# Nanobody substitutions at the interface with an AcrR family regulator

The target is an AcrR family transcriptional regulator from Lactobacillaceae.

Target sequence: MATTHRKRGAELEAAILKAAWEVMQQTGYDQMTMADIARAAHTNKNTIYRRWDTKFEVISEAGKHYFETHPDLIKFAVPNTGNLRADLIALMTLPLPAVQAMGIHNLKALALDMFPRVSSVKFDFMNDNYFQRFLNDILINADKRGDLKTPPAEIPAAAKGQPTLLMLSYVLSERPYDAAAVVSLVDDILLPVLTR

Starting nanobody, numbered sequentially along the chain: EVQLVESGGGLVQPGGSLRLSCAASGFLISLYRMSWVRQAPGKGLEWIGRIMAEGDTDYNPSLKSLVTISRDNSKNTLYLQMNSLRAEDTATYYCATSIYLGSDHYKYYWGQGTTVTVSS

This is the structural model for those sequences.
Amino acid sequence: MATTHRKRGAELEAAILKAAWEVMQQTGYDQMTMADIARAAHTNKNTIYRRWDTKFEVISEAGKHYFETHPDLIKFAVPNTGNLRADLIALMTLPLPAVQAMGIHNLKALALDMFPRVSSVKFDFMNDNYFQRFLNDILINADKRGDLKTPPAEIPAAAKGQPTLLMLSYVLSERPYDAAAVVSLVDDILLPVLTR
Amino acid sequence: EVQLVESGGGLVQPGGSLRLSCAASGFLISLYRMSWVRQAPGKGLEWIGRIMAEGDTDYNPSLKSLVTISRDNSKNTLYLQMNSLRAEDTATYYCATSIYLGSDHYKYYWGQGTTVTVSS
């Protein structure tokens, strides 16, 4: 019983996540509902509620599922090429598959739903995310090579926060985030502020 | 910080009614699933029901006719209405929430509980 239930439950969860992703593409995140997801997955809202409370949770997990089933879209690892500029470009390139898969409008809608939730529990999303963790490692390695004038620990928090802030500025204003944008952000902002 | 504080417990006669409250602070209950759970003396935890962020409710089938969960989002307060109380409803009642932080990360919070005694 437990093995059969667990197997069926996992298949149903994957079907719900896939349906949610498709509904988002067809309807847009801000217009989609839990009922829409249930209908697309050929189930009911109570079945979804057993695992996920809100469309924010479902779409967040659907995004994770999407990239887990498409592992060749991006290598999600700390850039370490030996060149600071190249590593920063690789860092800022990491969101491109998500922008391409969701579209900037859906990313904005998801962010607008996320911020009230994380703010209400005072989770420090701006400083506790993969941009910040990967940047710290990039800077440590650059420092070891002698590429920095300032020790990583002494670089201002505002400078180290720029990857997250710059990405959010593109998402919230719905500016095209593409390879050219990445190069411009690194050359015009990130390199200058991190190598002072 | 996130806190949940239950109140409204006490002594009540069989057949009576009681409304429990759960005052939440440090988060907005309108954004998260809220649950009621109870523990009778010497027994394990028993799930009573929940209210979803969207407002839908879901109840333990054995308790469905006896309880109603509601909330007042302006007061950030969750309620449990209990009717036709019986001696077996004597328990400590808890409210709880799970707060989704992304990427399968959840944080769980429980109140300290409020005790209901159903006795003559």
């Amino acid at each position: 019983m437990a093995t059969t239930h667990r197997k069926r439950g996992a298949e149903l969860e994957a079907a719900i996540l896939k349906a949610a992703w498709e509904v988002m593409q067809q309807t847009g995140y801000d217009q989609m509902t839990m009922a829409d997801i249930a209908r697309a997955a050929h189930t009911n809202k109570n079945t979804i509620y057993r695992r996920w409370d809100t469309k924010f949770e479902v779409i967040s997990e659907a995004g994770k599922h999407y990239f887990e089933t498409h592992p060749d879209l991006i290598k999600f690892a700390v850039p370490n090429t030996g060149n600071l500029r190249a590593d920063l470009i690789a860092l800022m390139t990491l969101p491109l598959p998500a922008v391409q898969a969701m579209g900037i409008h859906n990313l904005k809608a998801l962010a607008l739903d996320m911020f009230p939730r994380v703010s209400s529990v005072k989770f420090d999303f701006m400083n506790d995310n993969y941009f910040q963790r990967f940047l710290n490692d990039i800077l440590i390695n650059a420092d070891k090579r002698g590429d920095l004038k300032t020790p990583p620990a002494e670089i201002p928090a505002a400078a180290k926060g720029q990857p997250t802030l710059l990405m959010l500025s593109y998402v919230l204003s719905e500016r095209p985030y593409d390879a050219a944008a990445v190069v411009s952000l690194v050359d015009d902002i990130l390199l200058p502020v991190l190598t002072r | 910080e996130v806190q949940l504080v239950e109140s409204g417990g006490g002594l009540v006669q069989p057949g009576g009614s009681l409304r429990l409250s759960c005052a939440a602070s440090g988060f907005l209950i309108s954004l998260y699933r809220m649950s009621w759970v109870r523990q009778a003396p010497g027994k394990g935890l028993e799930w009573i029901g929940r209210i979803m962020a969207e407002g839908d409710t879901d109840y333990n089938p054995s308790l469905k006719s006896l309880v109603t969960i509601s909330r007042d989002n302006s007061k950030n307060t969750l309620y449990l209405q209990m009717n036709s109380l019986r001696a077996e409803d004597t328990a400590t009642y808890y409210c709880a929430t799970s707060i989704y932080l992304g990427s399968d990360h959840y944080k769980y919070y429980w109140g300290q509980g409020t005790t209901v005694t159903v006795s003559s």

All structures and changes in binding described here come from prediction, not measurement.

## CDR1 and the contacts around target Glu61 and Tyr49

The first trial, Tyr32Phe in CDR1, is predicted to be advantageous and is carried forward. The tyrosine lies against target Arg117 and hydrogen-bonds to its backbone, while phenylalanine keeps only the packing. The ring seems to be the useful part, with the hydroxyl perhaps not repaying the cost of shedding water.

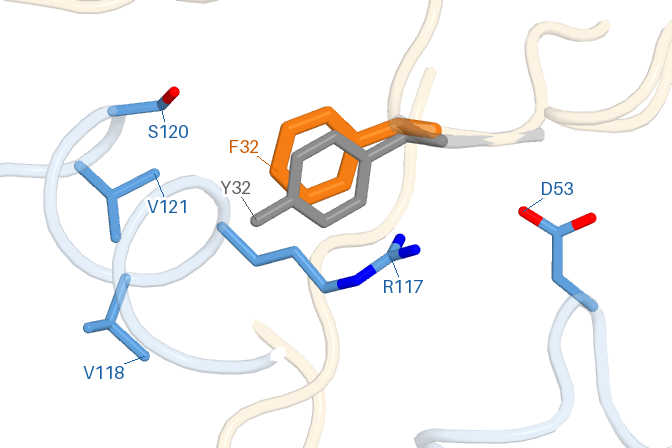
Tyr32Phe, with the old side chain in gray, the new one in orange, and target residues including Arg117 in blue. The close-ups each come from a single predicted structure, whose polar contacts are dashed; the text follows the consensus of the predictions, so the two can differ.

Asp104Asn in CDR3 outperforms the best design so far in silico and is also kept. Aspartate forms a salt bridge with target Arg51 but sits close to the negative charge of target Glu61. Asparagine gives up the bridge, keeps its backbone hydrogen bond to Glu61, packs against that residue and hydrogen-bonds to target Trp52. Relief of charge repulsion probably contributes to the gain.

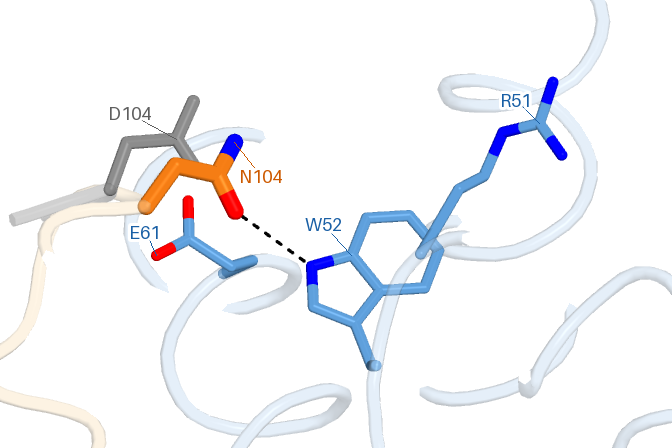
Asp104Asn with target Arg51, Trp52 and Glu61.

In CDR2, Glu54Val is predicted to be severely damaging. Here the glutamate touches target Met34, pairs with target Lys45 and hydrogen-bonds to target Tyr49. Valine only grazes Tyr49, and the binder's Asp56 also loses its bond to that tyrosine. A short, branched, nonpolar side chain appears poorly suited to this polar cluster.

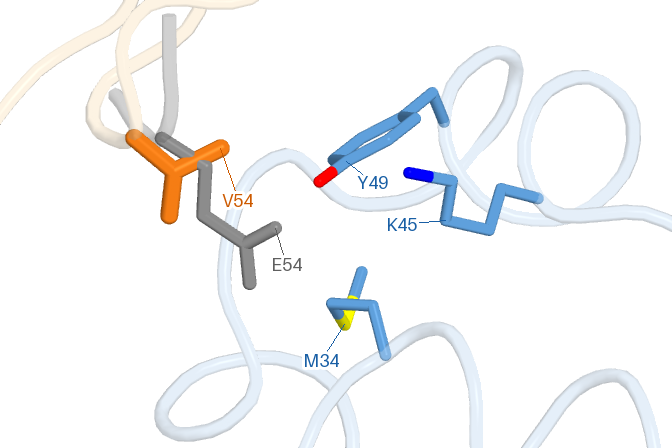
Glu54Val with target Met34, Lys45 and Tyr49.

Tyr100Phe in CDR3 underperforms in silico by a wide margin. The tyrosine rests on target Phe56, Glu57, Ser60 and Glu61, all along one helix, and hydrogen-bonds to Glu61. The variant cannot be placed reliably on the target, so the phenylalanine's contacts are unknown.

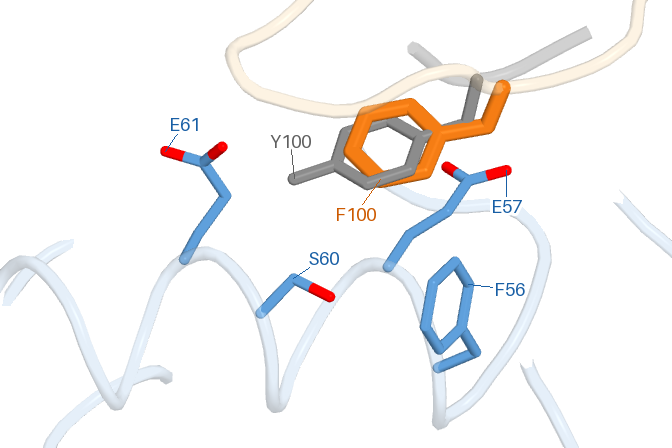
Tyr100Phe with target Phe56, Glu57, Ser60 and Glu61.

## The start of CDR3 and the edge of CDR1

Ser98Arg is predicted to be advantageous and joins Phe32 and Asn104 in the best design so far. Serine has no lasting contact with the target, whereas arginine reaches a salt bridge with Asp53 in a target loop. The binder's Arg33 also pairs with Asp53 and bonds to the backbone of target Tyr49, and binder Arg50 bonds to target Asn46. The backbones of binder Arg33 and Ala53 lose their bonds to Asp53, but surrounding that carboxylate with positive charge apparently outweighs the loss.

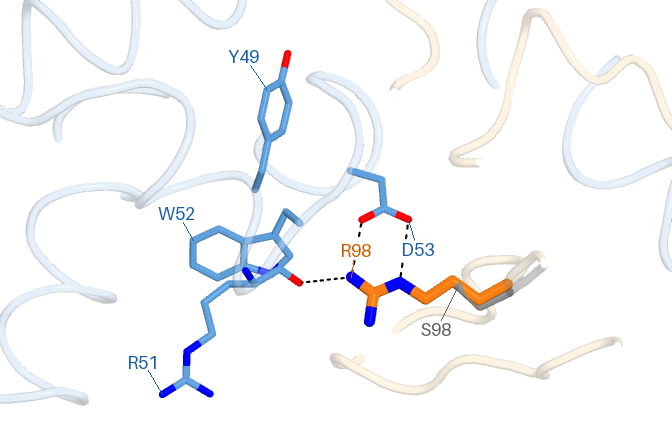
Ser98Arg with target Tyr49, Arg51, Trp52 and Asp53.

Gly26Ala in CDR1 is predicted to be tolerated, with no clear gain, so glycine stays. Either residue merely brushes target Ser120, leaving the added methyl group little to do.

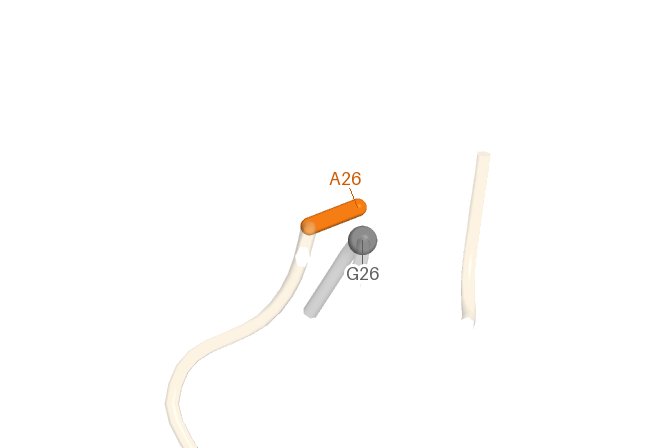
Gly26Ala, with no target residue near enough to draw.

Tyr100Phe, tried now with Arg98 present, underperforms the best design so far in silico. This time the ring is modelled against the same stretch of target helix as the tyrosine, but the hydrogen bond to target Glu61 is missing. Since only the hydroxyl has been removed, that bond probably matters. The same substitution helps at binder position 32, so each hydroxyl has to be judged in its own surroundings.

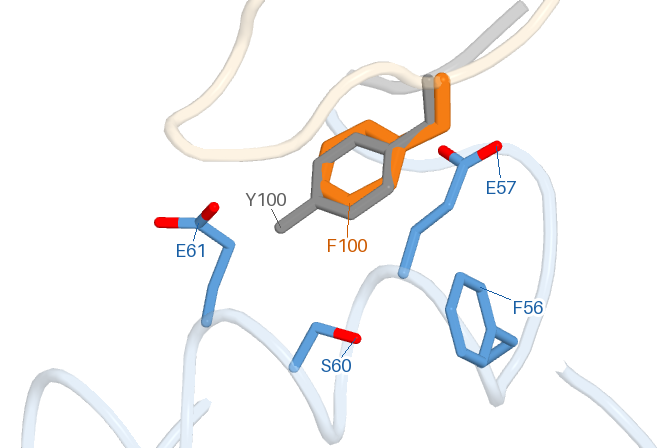
Tyr100Phe beside target Phe56, Glu57, Ser60 and Glu61.

Next door, Ile99Thr is predicted to be damaging. Isoleucine makes a hydrophobic contact with target Val121, while the smaller, more polar threonine lies against target Ser119 instead. Binder Tyr100 loses target Phe56 and Ser60 and picks up Trp52, binder Tyr106 gains contact with target Asp53, and binder Asn104 loses its backbone bond to target Glu61. Isoleucine may therefore help hold CDR3 in register on the helix.

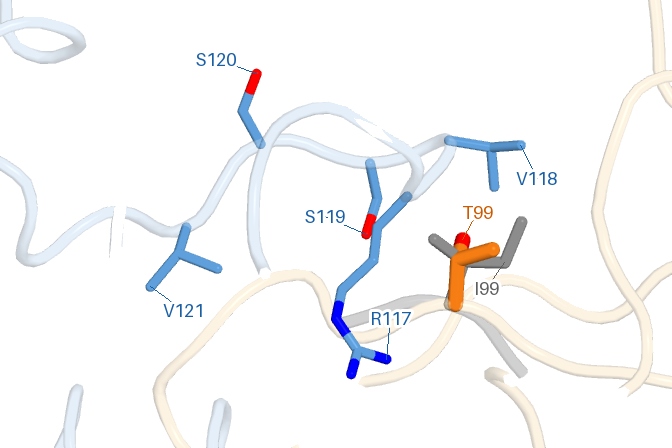
Ile99Thr with the target segment from Arg117 to Val121.

Arg98His underperforms badly in silico. Histidine still touches and hydrogen-bonds to target Asp53, but it is shorter and mostly uncharged, and the salt bridge goes. Hydrogen bonds from binder Arg33, Arg50 and Ser103 to target Tyr49, Asn46 and Lys64, respectively, go with it. Simply contacting Asp53 seems no substitute for arginine's charge and reach.

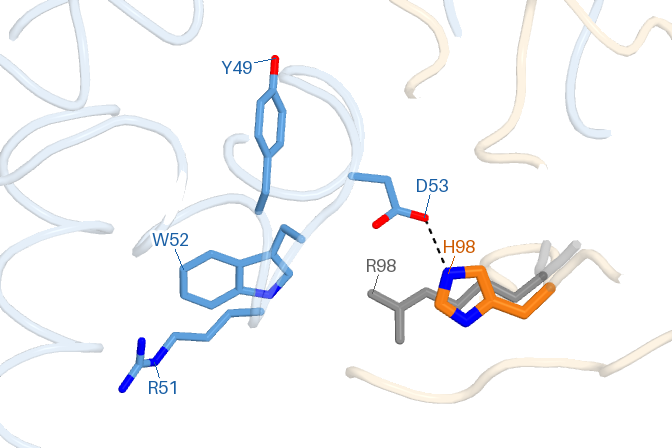
Arg98His with target Tyr49, Arg51, Trp52 and Asp53.

## The flanks in CDR2 and CDR1

The prediction for Glu54Trp is that it is strongly damaging. In the best design so far, the glutamate's only steady contact is with target Met34. Tryptophan keeps this and adds target Tyr49, but binder Asp56 no longer packs against Tyr49, and binder Arg33 and Arg50 lose their hydrogen bonds to the target. As with valine, a hydrophobic replacement seems to unsettle its neighbors around Tyr49.

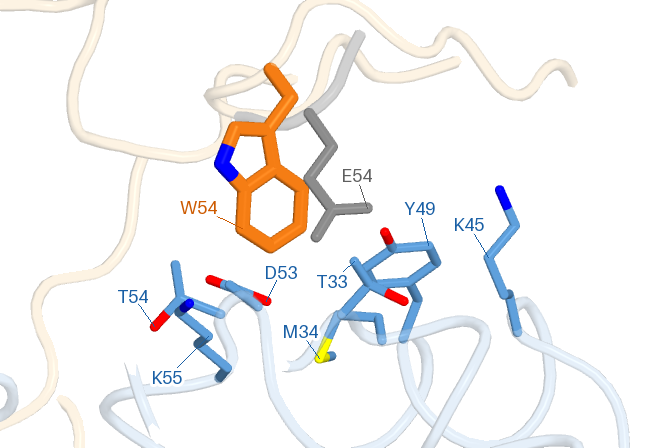
Glu54Trp with nearby target residues, including Met34, Lys45 and Tyr49.

Gly26Lys is neutral in silico and is not kept. Even this long, charged side chain only skims target Ser120, which suggests, together with the alanine result, that the position lies outside the working interface.

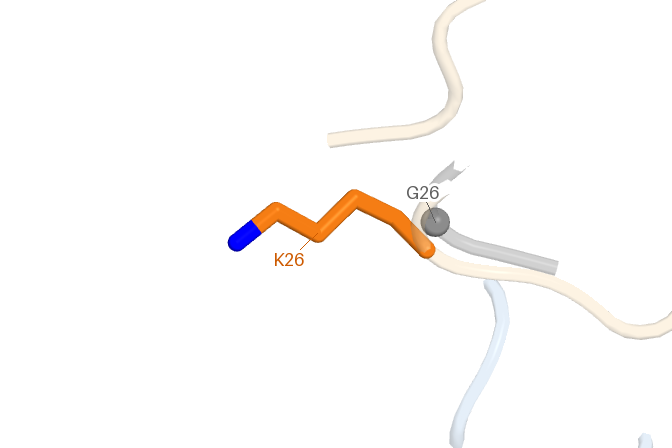
Gly26Lys, with no target residue within drawing distance.

## CDR3 along the target's Glu57 and Glu61 helix

Tyr100Leu is predicted to be damaging. Of the helical surface that tyrosine covers, leucine touches only target Glu57. Binder Ser103 and Asn104 lose their backbone bonds to target Glu61, and Asn104 also lets go of target Trp52. New packing elsewhere does not compensate. Taken with phenylalanine, this suggests that the site wants both a broad ring and a hydroxyl.

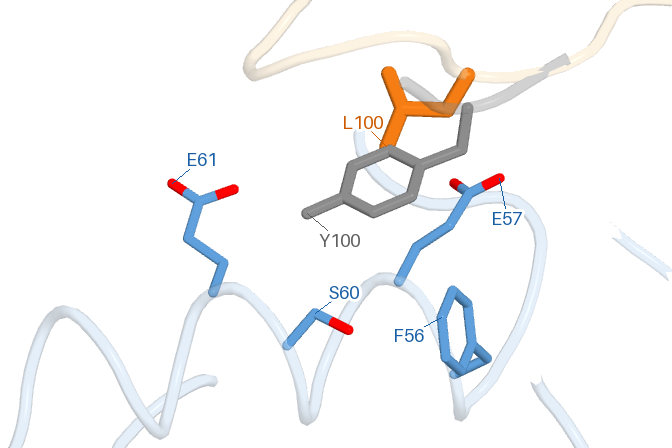
Tyr100Leu with target Phe56, Glu57, Ser60 and Glu61.

With Tyr106Ser, the nanobody underperforms in silico. Tyrosine packs against target Glu57 and hydrogen-bonds to it and to the backbone of target Arg51, whereas serine holds no steady contact. The whole binder shifts, with its Leu28 meeting target Ser120 and its Arg98 pairing with Glu57, while its Leu31, Arg33 and Arg50 lose hydrogen bonds. Removing so much bulk may change how the loop sits.

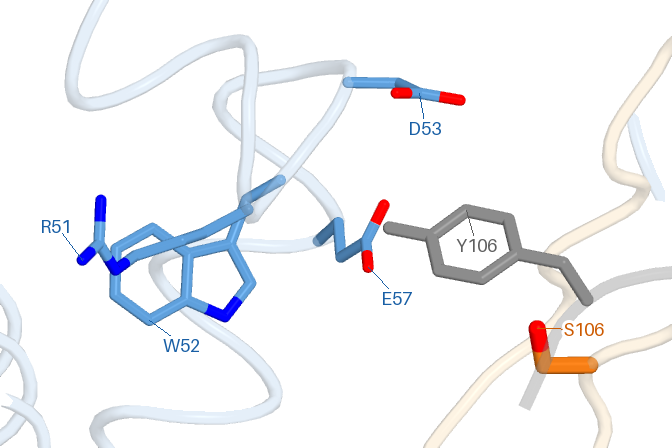
Tyr106Ser with target Arg51, Trp52, Asp53 and Glu57.

Gly102Asp is predicted to be damaging too. Neither residue makes more than glancing contact with target Glu61, yet binder Asn104 loses its bond to target Trp52 and its packing on Glu61, and binder Tyr106 loses its bond to target Arg51. A carboxylate near Glu61 may be repelled, as inferred at binder position 104, or the loop may need glycine's flexibility.

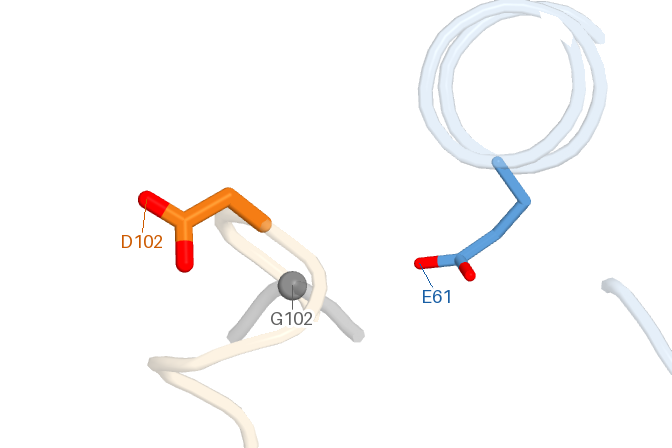
Gly102Asp with target Glu61.

## Side chains facing target Val121, Asn46 and Glu57

Leu101Ile in CDR3 makes no appreciable difference in silico, and leucine is retained. Both isomers rest against target Val121, so this hydrophobic contact seems indifferent to where the side chain branches.

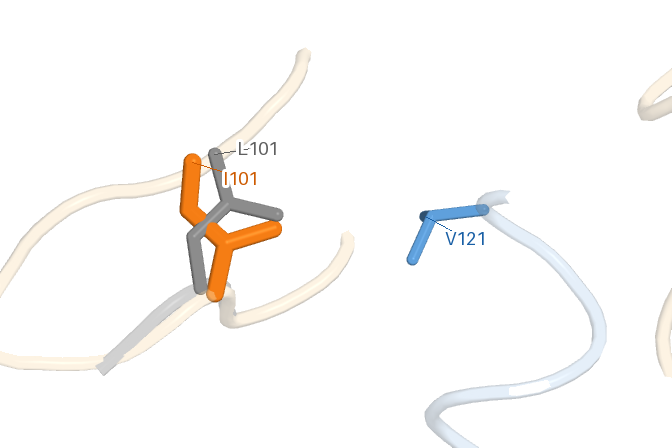
Leu101Ile with target Val121.

Arg50His in CDR2 is predicted to be tolerated but is not adopted. Arginine hydrogen-bonds to target Asn46, while histidine finds no consistent partner. That bond apparently contributes little, so its loss in earlier trials is unlikely to explain them by itself.

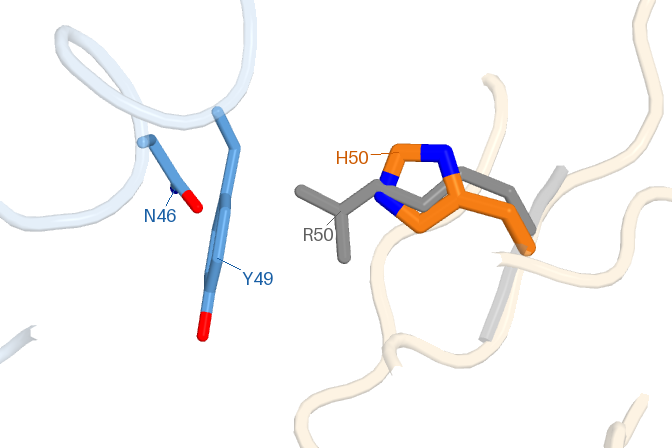
Arg50His with target Asn46 and Tyr49.

Tyr106Leu performs about level with the best design so far in silico, and tyrosine stays. Like serine, leucine gives up the contacts with target Arg51 and Glu57. Elsewhere in the binder, Leu28, Arg50 and Arg98 gain packing, while Leu31, Arg33 and Glu54 lose contacts. Direct contacts do not explain why leucine fares better than serine, though its hydrophobic bulk may support the loop.

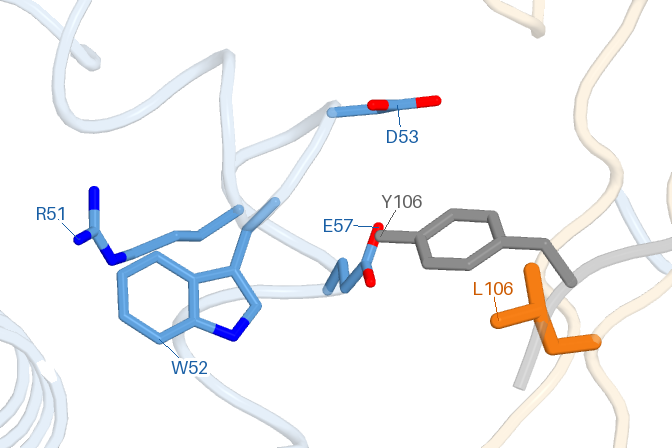
Tyr106Leu with target Arg51, Trp52, Asp53 and Glu57.

## The whole interface

The best design overall is Tyr32Phe + Ser98Arg + Asp104Asn, which far outperforms the starting nanobody in silico and has a confidently predicted interface.

Final sequence: EVQLVESGGGLVQPGGSLRLSCAASGFLISLFRMSWVRQAPGKGLEWIGRIMAEGDTDYNPSLKSLVTISRDNSKNTLYLQMNSLRAEDTATYYCATRIYLGSNHYKYYWGQGTTVTVSS

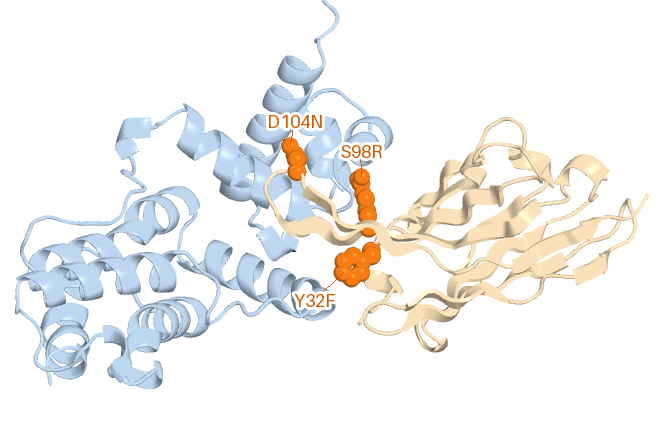
The final complex, with the target in pale blue, the binder in pale orange and the substituted side chains as orange spheres.

The predictions favor a binder whose CDR3 complements the target's acidic surface from Asp53 to Glu61. That means arginine at binder position 98, joining binder Arg33 at Asp53, tyrosine at 100 to cover the helix and bond to Glu61, and neutral asparagine at 104. They also favor hydrophobic binder residues at 99 and 101 against target Val121, phenylalanine at 32 against target Arg117, a bulky residue at 106, and glutamate at 54 near target Met34 and Tyr49.

Binder positions 26 and 50 accept the substitutions tried. The predictions argue against aspartate at 102 or 104, valine or tryptophan at 54, histidine at 98, small polar residues at 99 or 106, and removing the hydroxyl of Tyr100.